# Fitting an antibody to the surface of BamE

On BamE, an outer membrane protein assembly factor from Psychrobacter arcticus, strands run alongside loops and short stretches of helix to form a patch of mixed polar and hydrophobic residues. The binder that covers this patch is an antibody Fv. All structures and binding effects described here are computed, and however believable they look, none has been measured.

Target sequence: SVYKIDLPQGTPITQTQAQKLQVGMNQNQVLYILGSPAIRDTLEPNRWDYIYDYQAGTEARRKGIADVKNASQHLKVYFDNNGIVTGIQGLESLPK

Starting antibody: VH: QITLKESGPTLVKPTQTLTLTCTVSGFSLTDYAVHWIRQPPGKALEWLGVITGFDFKRYNAAFMSRLTITKDNSKNQVVLTMNNMDPVDTATYYCARSSPQSNYLEYWGQGTLVTVSS VL: DIQMTQSPSSLSASVGDRVTITCKASQDIGDFLAWYQQKPGKAPKLLIYDADTRATGVPDRFSGSGYGTDFTFTISSLQPEDIATYFCQQYFRLPATFGQGTKLEIK

Modelled complex:
């Protein structure tokens, strides 16, 4: 059967932290500000995804903990072919 | 309250250098990117270049050999310099602001028509 | 560079009509697409960004959709003040590039 699990990720990125990202930054600057991304999609090689999403797993459901909102926090950072940021999306999904 | 205003000469002779100044108000040039865009009469908009709050610059390759963008944060000014002007460079020149996170153009200056003629 | 091709180049319609303008990108740009309105003698005004999000203060009759390479801009009920030229812009890559525009006239 399929079950949901908590994604391992460090301290959630805040809106204030992510607002330091700007178009024109390189990958090392993004790593300095945000750390390593949780997911690198091979079908989207120029996009880094920072996901902090609590989903009730089998243990949480057994304890009666309700599911947290789906896709609650998802920041996308897009790069050109030279590793320069061209766009940042999903800031509004992050905790203030 | 956010404004951008282009100023500079409206008539330039071929081979001369164009210098346009974008004076901004209501925001800090250390926080936002400013772009230069031009529109030849009756034609599509052409993106020329950008300078960001942290001084990253990018120029359109078609113009980069004769184009420079600089800024003075304390004077709220962004300056476009374009060498070796030609009559085909006749256009309305705009400066515009984008957010730090995306390159769509939120606020535009009124534009200034620059005519290049011999 | 990413080329943006708009169609139609001009369009004549009556007040109250539904108007549709399309924009095609030469490569996948995700939803990094904006629509602008430019009235004669004026600077462009941002209407739609991220393909489908209305800018602040833009009337509900303006909408956008699309993802990837094919994008649509719609005016649900044309008003007399909507006489303008409309442009798309991609911002997935620099240089930013614009469609050639669609001139909209009222019959």
């Amino acid at each position: 059967s399929v079950y949901k699990i908590d994604l391992p990720q460090g301290t959630p990125i805040t809106q204030t932290q992510a607002q330091k990202l700007q178009v024109g930054m390189n990958q090392n600057q993004v790593l300095y500000i945000l750390g390593s991304p949780a997911i690198r999609d091979t079908l989207e090689p120029n996009r880094w995804d920072y996901i902090y999403d609590y989903q009730a797993g089998t243990e949480a459901r057994r304890k009666g903990i309700a599911d947290v909102k789906n896709a609650s926090q998802h920041l996308k950072v897009y790069f050109d072919n030279n590793g320069i940021v061209t766009g940042i999306q999903g800031l509004e999904s992050l905790p203030k | 309250q956010i404004t951008l205003k282009e100023s500079g000469p409206t008539l330039v002779k071929p081979t001369q250098t164009l210098t346009l100044t974008c004076t901004v108000s209501g925001f800090s040039l250390t926080d936002y990117a400013v772009h230069w865009i031009r529109q030849p009469p009756g034609k599509a908009l052409e993106w020329l270049g950008v300078i960001t709050g942290f001084d990253f610059k990018r120029y359109n390759a078609a113009f980069m050999s004769r184009l420079t963008i600089t800024k003075d944060n304390s004077k709220n000014q962004v300056v476009l310099t374009m060498n070796n002007m030609d009559p085909v460079d006749t256009a309305t020149y705009y400066c515009a602001r984008s957010s730090p996170q995306s390159n769509y153009l939120e606020y535009w200056g009124q534009g200034t028509l620059v005519t290049v003629s011999s | 560079d990413i080329q943006m091709t708009q169609s139609p180049s001009s369009l004549s319609a009556s007040v109250g009509d539904r108007v549709t303008i399309t924009c095609k990108a030469s490569q996948d740009i995700g939803d990094f697409l904006a629509w602008y309105q430019q009235k004669p003698g004026k600077a462009p005004k941002l209407l739609i960004y991220d393909a489908d999000t209305r800018a602040t203060g833009v009337p509900d009759r303006f909408s956008g959709s699309g993802y990837g390479t094919d994008f649509t801009f719609t005016i649900s009920s044309l008003q007399p003040e909507d006489i303008a030229t409309y442009f798309c812009q991609q911002y997935f890559r620099l240089p930013a590039t614009f469609g050639q525009g669609t001139k909209l006239e009222i019959k």

Antibody residues carry H: for the heavy chain or L: for the light chain and are numbered sequentially along each. Residues without a prefix belong to BamE. Each design edits the baseline, the best antibody so far, in its binding loops, or CDRs.

## Around Asp80 and Gln89

Do H:R58L, L:D31L and L:D50H undermine what the starting antibody already does well? Yes, the prediction is far worse. In the baseline, H:Arg58 of CDR-H2 forms a salt bridge with Asp80, L:Asp31 of CDR-L1 hydrogen-bonds to Gln89, and L:Asp50 of CDR-L2 grazes that glutamine. The edited antibody cannot be placed reliably on BamE, plausibly because leucine side chains can supply neither polar interaction.

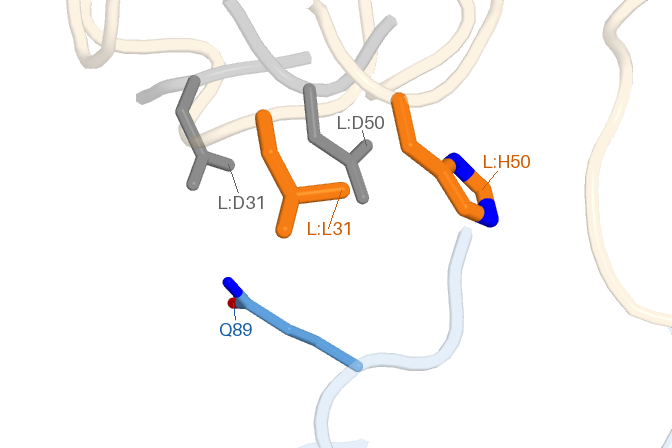
L:D31L and L:D50H near Gln89, with old side chains in gray, new ones in orange and the target in blue. Each close-up shows one of several predicted models, with close polar atoms joined by dashes; some don't hold up in repeat predictions, and the text doesn't count them.

Taken together, do H:R58W, H:Q101T, L:F32H and L:R93Y reduce affinity? Yes, predicted affinity drops sharply, and no dependable binding position emerges. Besides the salt bridge, the edits remove H:Gln101 of CDR-H3, which hydrogen-bonds to the backbone of Gln19 and Leu21. They also replace L:Phe32, which rests against Tyr78, Gly87 and Gln89, and L:Arg93 of CDR-L3, which bonds to the Phe79 backbone. No single loss can take the blame.

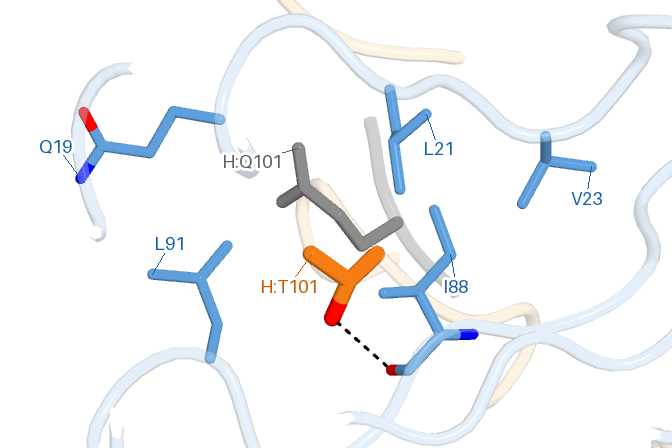
H:Q101T with the target's Gln19, Leu21, Val23, Ile88 and Leu91.

## Between Gln19 and Leu91

Do H:F56S, H:Q101W, L:F92Q and L:R93N reduce affinity for BamE? No, computed affinity seems steady, and the baseline stays. H:Trp101 keeps glutamine's backbone hydrogen bonds and its packing with Ile88 and Leu91, while adding packing against Gln19. That may offset H:Ser56 losing Ile84 and L:Asn93 losing Phe79. L:Gln92 still bonds to Thr86 through its own backbone, which needs no particular side chain.

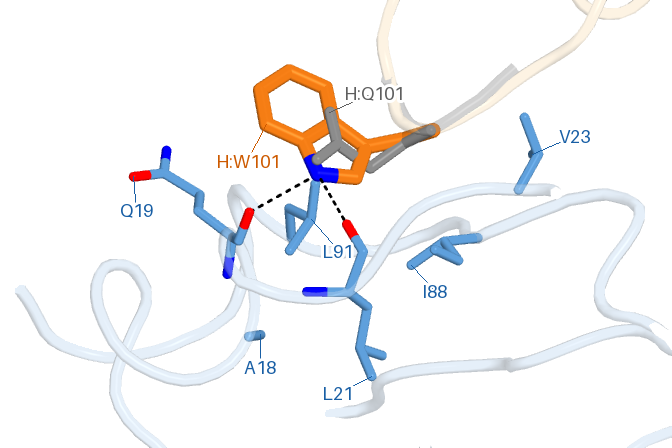
H:Q101W among the target's Gln19, Leu21, Ile88 and Leu91.

Would H:F56Y, H:Q101T, L:F32M and L:R93E disrupt binding? Yes, modelled binding is badly disrupted. H:Thr101 holds on to Ile88 but loses Gln19, Leu21 and Leu91, suggesting that a short, branched side chain cannot span this site. L:Met32 keeps only the Tyr78 packing, and L:Glu93 gives up Phe79 and Asp80. H:Tyr56 lies against Gly24 and Ile84, as phenylalanine does.

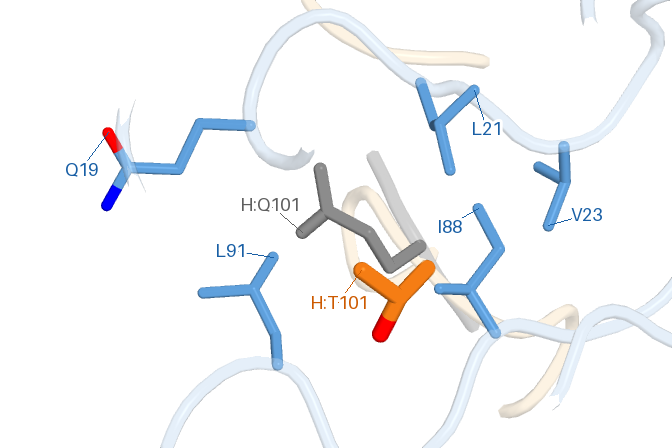
H:Q101T shown with Gln19, Leu21, Ile88 and Leu91 of BamE.

Do H:F56N, H:P100Y, H:Q101I and L:F92L undermine the baseline's fit? Yes, predicted binding falls a long way. The complex is too uncertain to read, but isoleucine, like threonine, branches close to the backbone, and its side chain cannot donate glutamine's hydrogen bonds. Replacing the H:Phe56 ring at Ile84 or H:Pro100 at Gln22 could also contribute.

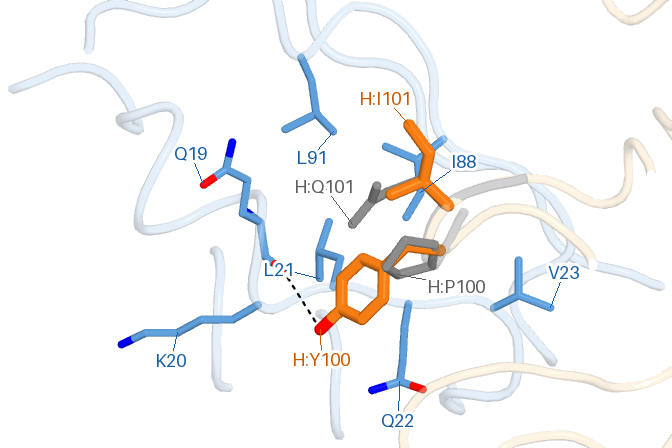
H:Q101I and H:P100Y with the target's Gln19 through Val23, Ile88 and Leu91.

## Along the Gln22 loop

In combination, do H:F56Y, H:N103L and L:R93E reduce affinity? Yes, they plainly lower the predicted affinity. H:Tyr56 gains a hydrogen bond to Asp80, and H:Leu103 in CDR-H3 settles against Val23 and Thr86. However, L:Glu93 makes no lasting contact, H:Phe54 slips off Val23 and Gly24, and H:Pro100 loses its packing with Gln22. These losses may outweigh the gains.

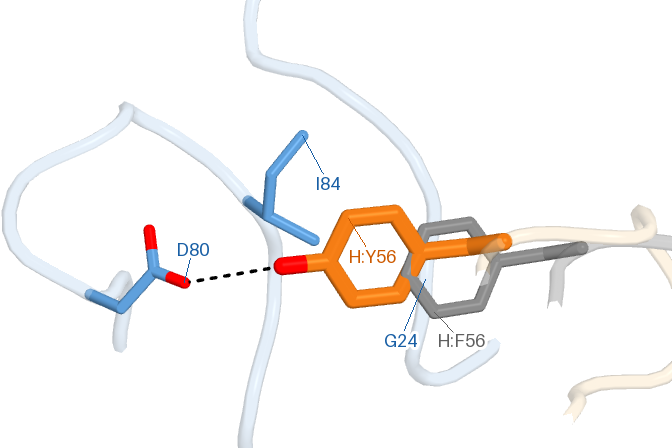
H:F56Y beside the target's Gly24, Asp80 and Ile84.

Do H:P100R, H:Q101Y and L:R93D reduce the antibody's affinity? No, computed affinity seems to increase, and this design becomes the baseline. H:Arg100 keeps proline's contacts and adds hydrogen bonds to the backbone of Gln19, Lys20 and Leu21, whose carbonyl oxygens suit arginine's donor-rich tip. H:Tyr101 loses the Leu21 hydrogen bond but packs across Gln19, Leu21, Ile88 and Leu91. Since L:Asp93 only brushes Asp80, the CDR-H3 pair is the likelier source of the gain, though no edit is isolated.

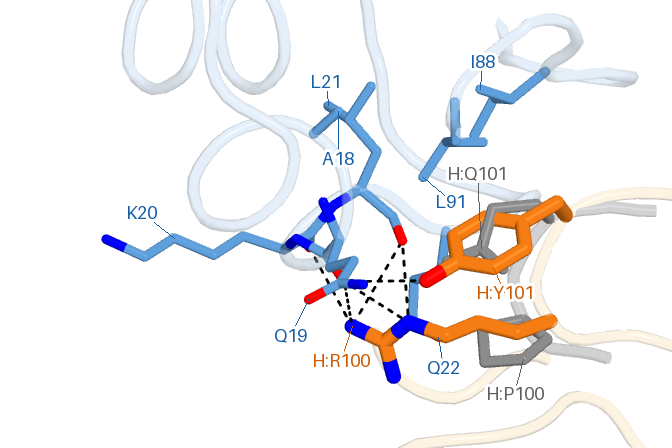
H:Q101Y and H:P100R with Ala18 through Gln22, Ile88 and Leu91 of the target.

Would H:R100I, L:D31A and L:D93F disrupt binding to BamE? Yes, the predicted disruption is severe, leaving no trustworthy arrangement of the complex. Isoleucine cannot reproduce the side-chain hydrogen bonds from H:Arg100 to the target backbone, nor can alanine replace the bond from L:Asp31 to Gln89. Hydrophobic groups probably make poor partners for these polar sites.

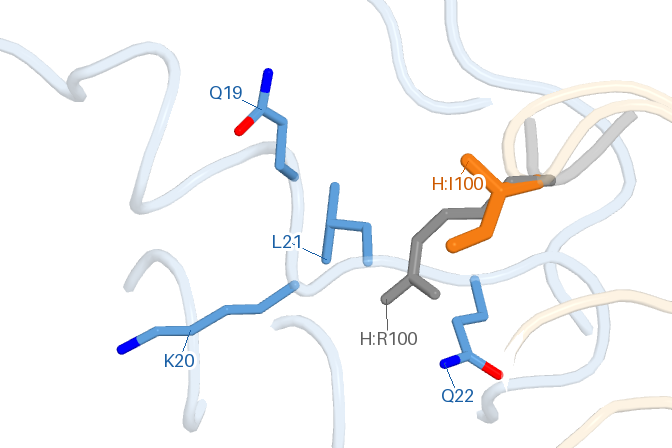
H:R100I alongside the target's Gln19, Lys20, Leu21 and Gln22.

## Across the strands from Tyr78 to Gln89

Do H:A33F, H:T52F, H:S102Y and L:F32Y undermine what the baseline achieves? Yes, the design is predicted to bind far less well. The heavy-chain edits put rings where small residues sit close to BamE: H:Ala33 by Val23, H:Thr52 against Gly24, and H:Ser102 by Val23 and Thr86 through Ile88. Crowding is a reasonable guess, but there is no reliable structure to confirm it.

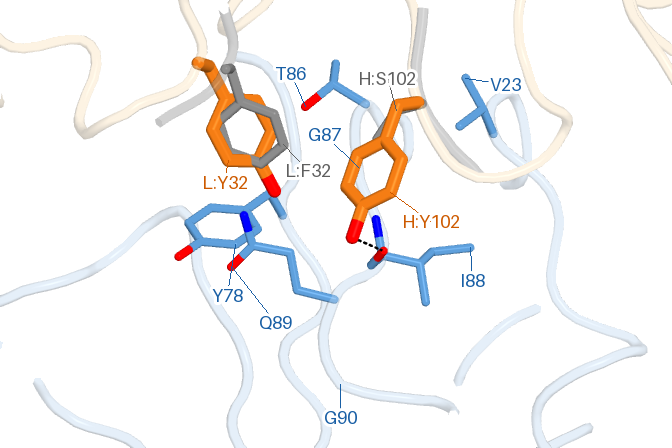
H:S102Y and L:F32Y with the target's Val23, Tyr78 and Thr86 through Gly90.

As a set, do H:Y101T, H:N103L and L:F32M reduce affinity? Yes, they cut the modelled affinity steeply. H:Thr101 retains Ile88 and Leu91 but again fails to reach Gln19 and Leu21, while neighbouring H:Arg100 loses its Lys20 bond and Gln22 packing. L:Met32 lets go of Gly87 and Gln89. The packing of H:Leu103 against Val23 and Thr86 apparently cannot compensate.

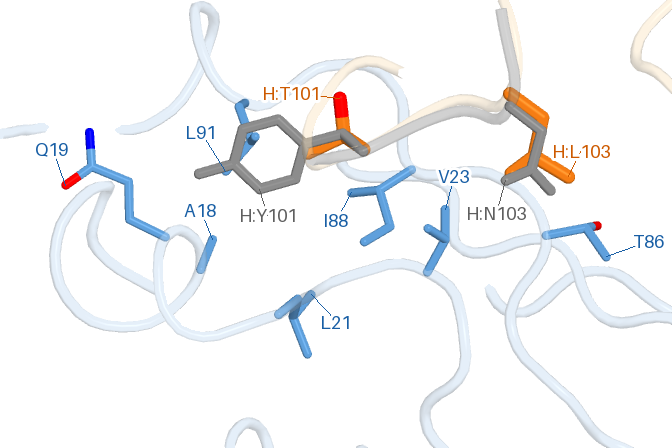
H:Y101T and H:N103L with Gln19, Leu21, Val23, Thr86, Ile88 and Leu91 of BamE.

Do H:D31Y, L:F32T and L:D50Q reduce affinity for the target? Yes, predicted affinity seems to decrease greatly. L:Thr32 merely skims Gln89, where phenylalanine covers Tyr78, Gly87 and Gln89. L:Gln50 has no stable contact, and H:Tyr31 in CDR-H1 hardly meets Gln22, just like the aspartate it replaces. Lost coverage of the strands is a likely cause, though H:Arg100 also drops its bond to Gln19.

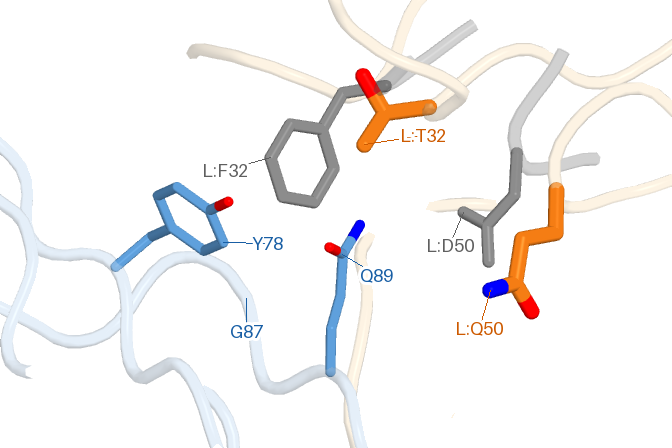
L:F32T and L:D50Q near the target's Tyr78, Gly87 and Gln89.

Would H:F56Y, H:S102N and H:N103L disrupt binding? No, they enhance predicted binding, and all are carried forward. The hydroxyl of H:Tyr56 hydrogen-bonds to Asp80 and Asn82 while its ring stays against Ile84. H:Asn102 bonds to the Ile88 backbone, which serine only approaches, and H:Leu103 turns a faint touch on Val23 and Thr86 into packing. H:F56Y and H:N103L also appear in weaker designs, so their value may depend on the accompanying edits.

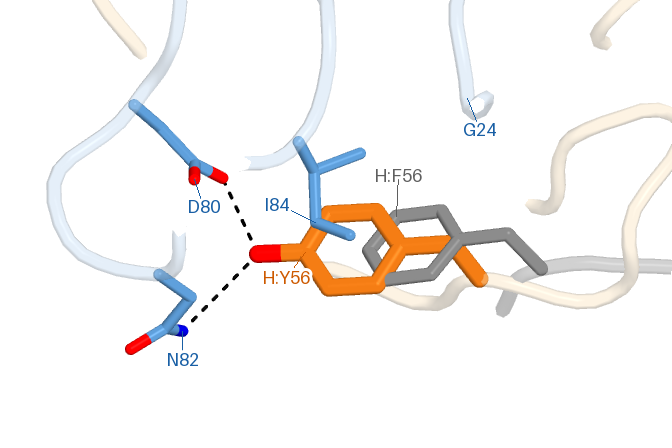
H:F56Y with Gly24, Asp80, Asn82 and Ile84 of the target.

## The polar rim and the central loops

Do H:K57E, H:R58K, H:R100K and L:F32I undermine the baseline's hold? Yes, though the predicted loss is slight. H:Lys58 loses the Asp80 salt bridge, and H:Lys100 bonds to the backbone of Gln19 but not Lys20 or Leu21. Lysine preserves the charge, so arginine's reach and broader tip may be what matters. L:Ile32 maintains packing with Tyr78 and Gln89, and heavy position 57 has no steady contact either way.

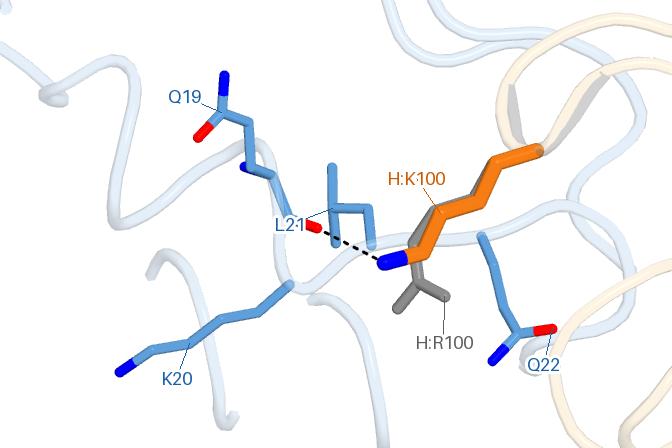
H:R100K next to the target's Gln19, Lys20, Leu21 and Gln22.

Made together, do H:Y101R, L:G30D, L:F32M and L:D93E reduce affinity? No, they raise predicted affinity slightly, giving a new baseline. H:Arg101 preserves tyrosine's contacts and restores the Leu21 hydrogen bond, while H:Arg100 trades its bonds to Gln19, Lys20 and Leu21 for bonding to Gln22. Where glycine offers no contact, L:Asp30 adds a salt bridge with Lys76 and a hydrogen bond to Tyr78. L:Met32 keeps Tyr78 and Gln89 here, and L:Glu93 stays unengaged. The trade at H:Arg100 may explain why the gain is small.

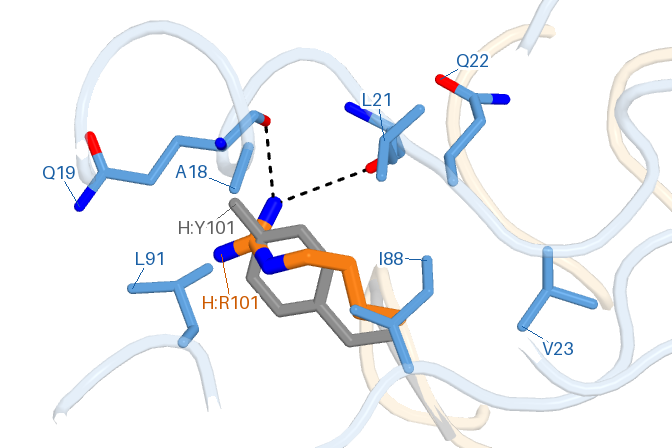
H:Y101R among Gln19, Leu21, Gln22, Ile88 and Leu91 of BamE.

Do H:L103G, L:D31H and L:M32K reduce affinity? Yes, computed affinity seems to fall heavily, so the baseline stands. Glycine has no side chain to lay against Val23 and Thr86, and H:Tyr56 loses its Asn82 bond and Asp80 packing. L:Lys32 keeps its packing and adds hydrogen bonds to Gln89 and the Ile88 backbone, while light position 31 remains marginal. Lost packing, a looser loop or the cost of burying lysine's charge could outweigh the new bonds.

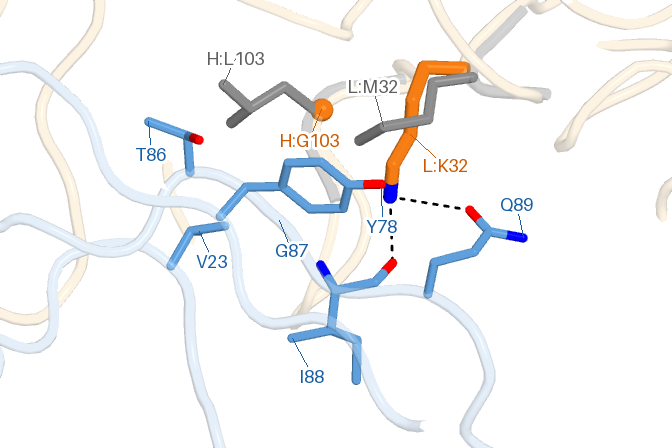
L:M32K and H:L103G with the target's Val23, Tyr78 and Thr86 through Gln89.

## The whole interface

The best design carries H:F56Y, H:P100R, H:Q101R, H:S102N, H:N103L, L:G30D, L:F32M and L:R93E. It is predicted to bind far better than the starting antibody, and its interface is modelled with confidence.

Its sequence: VH: QITLKESGPTLVKPTQTLTLTCTVSGFSLTDYAVHWIRQPPGKALEWLGVITGFDYKRYNAAFMSRLTITKDNSKNQVVLTMNNMDPVDTATYYCARSSRRNLYLEYWGQGTLVTVSS VL: DIQMTQSPSSLSASVGDRVTITCKASQDIDDMLAWYQQKPGKAPKLLIYDADTRATGVPDRFSGSGYGTDFTFTISSLQPEDIATYFCQQYFELPATFGQGTKLEIK

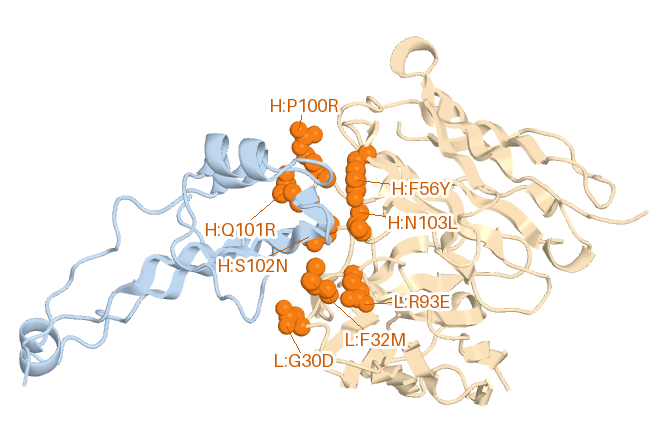
The final complex, with BamE in pale blue, the antibody in pale orange and side chains that differ from the start as orange spheres.

The predictions favor a CDR-H3 that pairs with BamE's exposed backbone. Heavy position 101 does best with a long or large side chain that can donate a hydrogen bond to Gln19 while packing against Ile88 and Leu91, as glutamine, tryptophan, tyrosine and arginine all do. Around it, the favored combination has H:Arg100 bonding along the Gln22 loop, a modest polar H:Asn102 at Ile88 and Gln89, and hydrophobic H:Leu103 over Val23 and Thr86.

Toward the edges, the predictions favor rings in CDR-H2, with H:Phe54 on the Gln22 loop and H:Tyr56 joining Ile84 packing to nearby hydrogen bonds. They also favor matched charges, H:Arg58 for Asp80 and L:Asp30 for Lys76, and a sizeable nonpolar residue at light position 32 that covers both Tyr78 and Gln89. Contact from light position 93 appears dispensable.

Because every design changes several residues, these preferences remain inferences. The choices that look best avoided are threonine or isoleucine at heavy position 101, hydrophobic replacements for H:Arg58 or H:Arg100, several bulky rings in place of small residues near Val23, and side chains too small to pack at heavy position 103 or light position 32.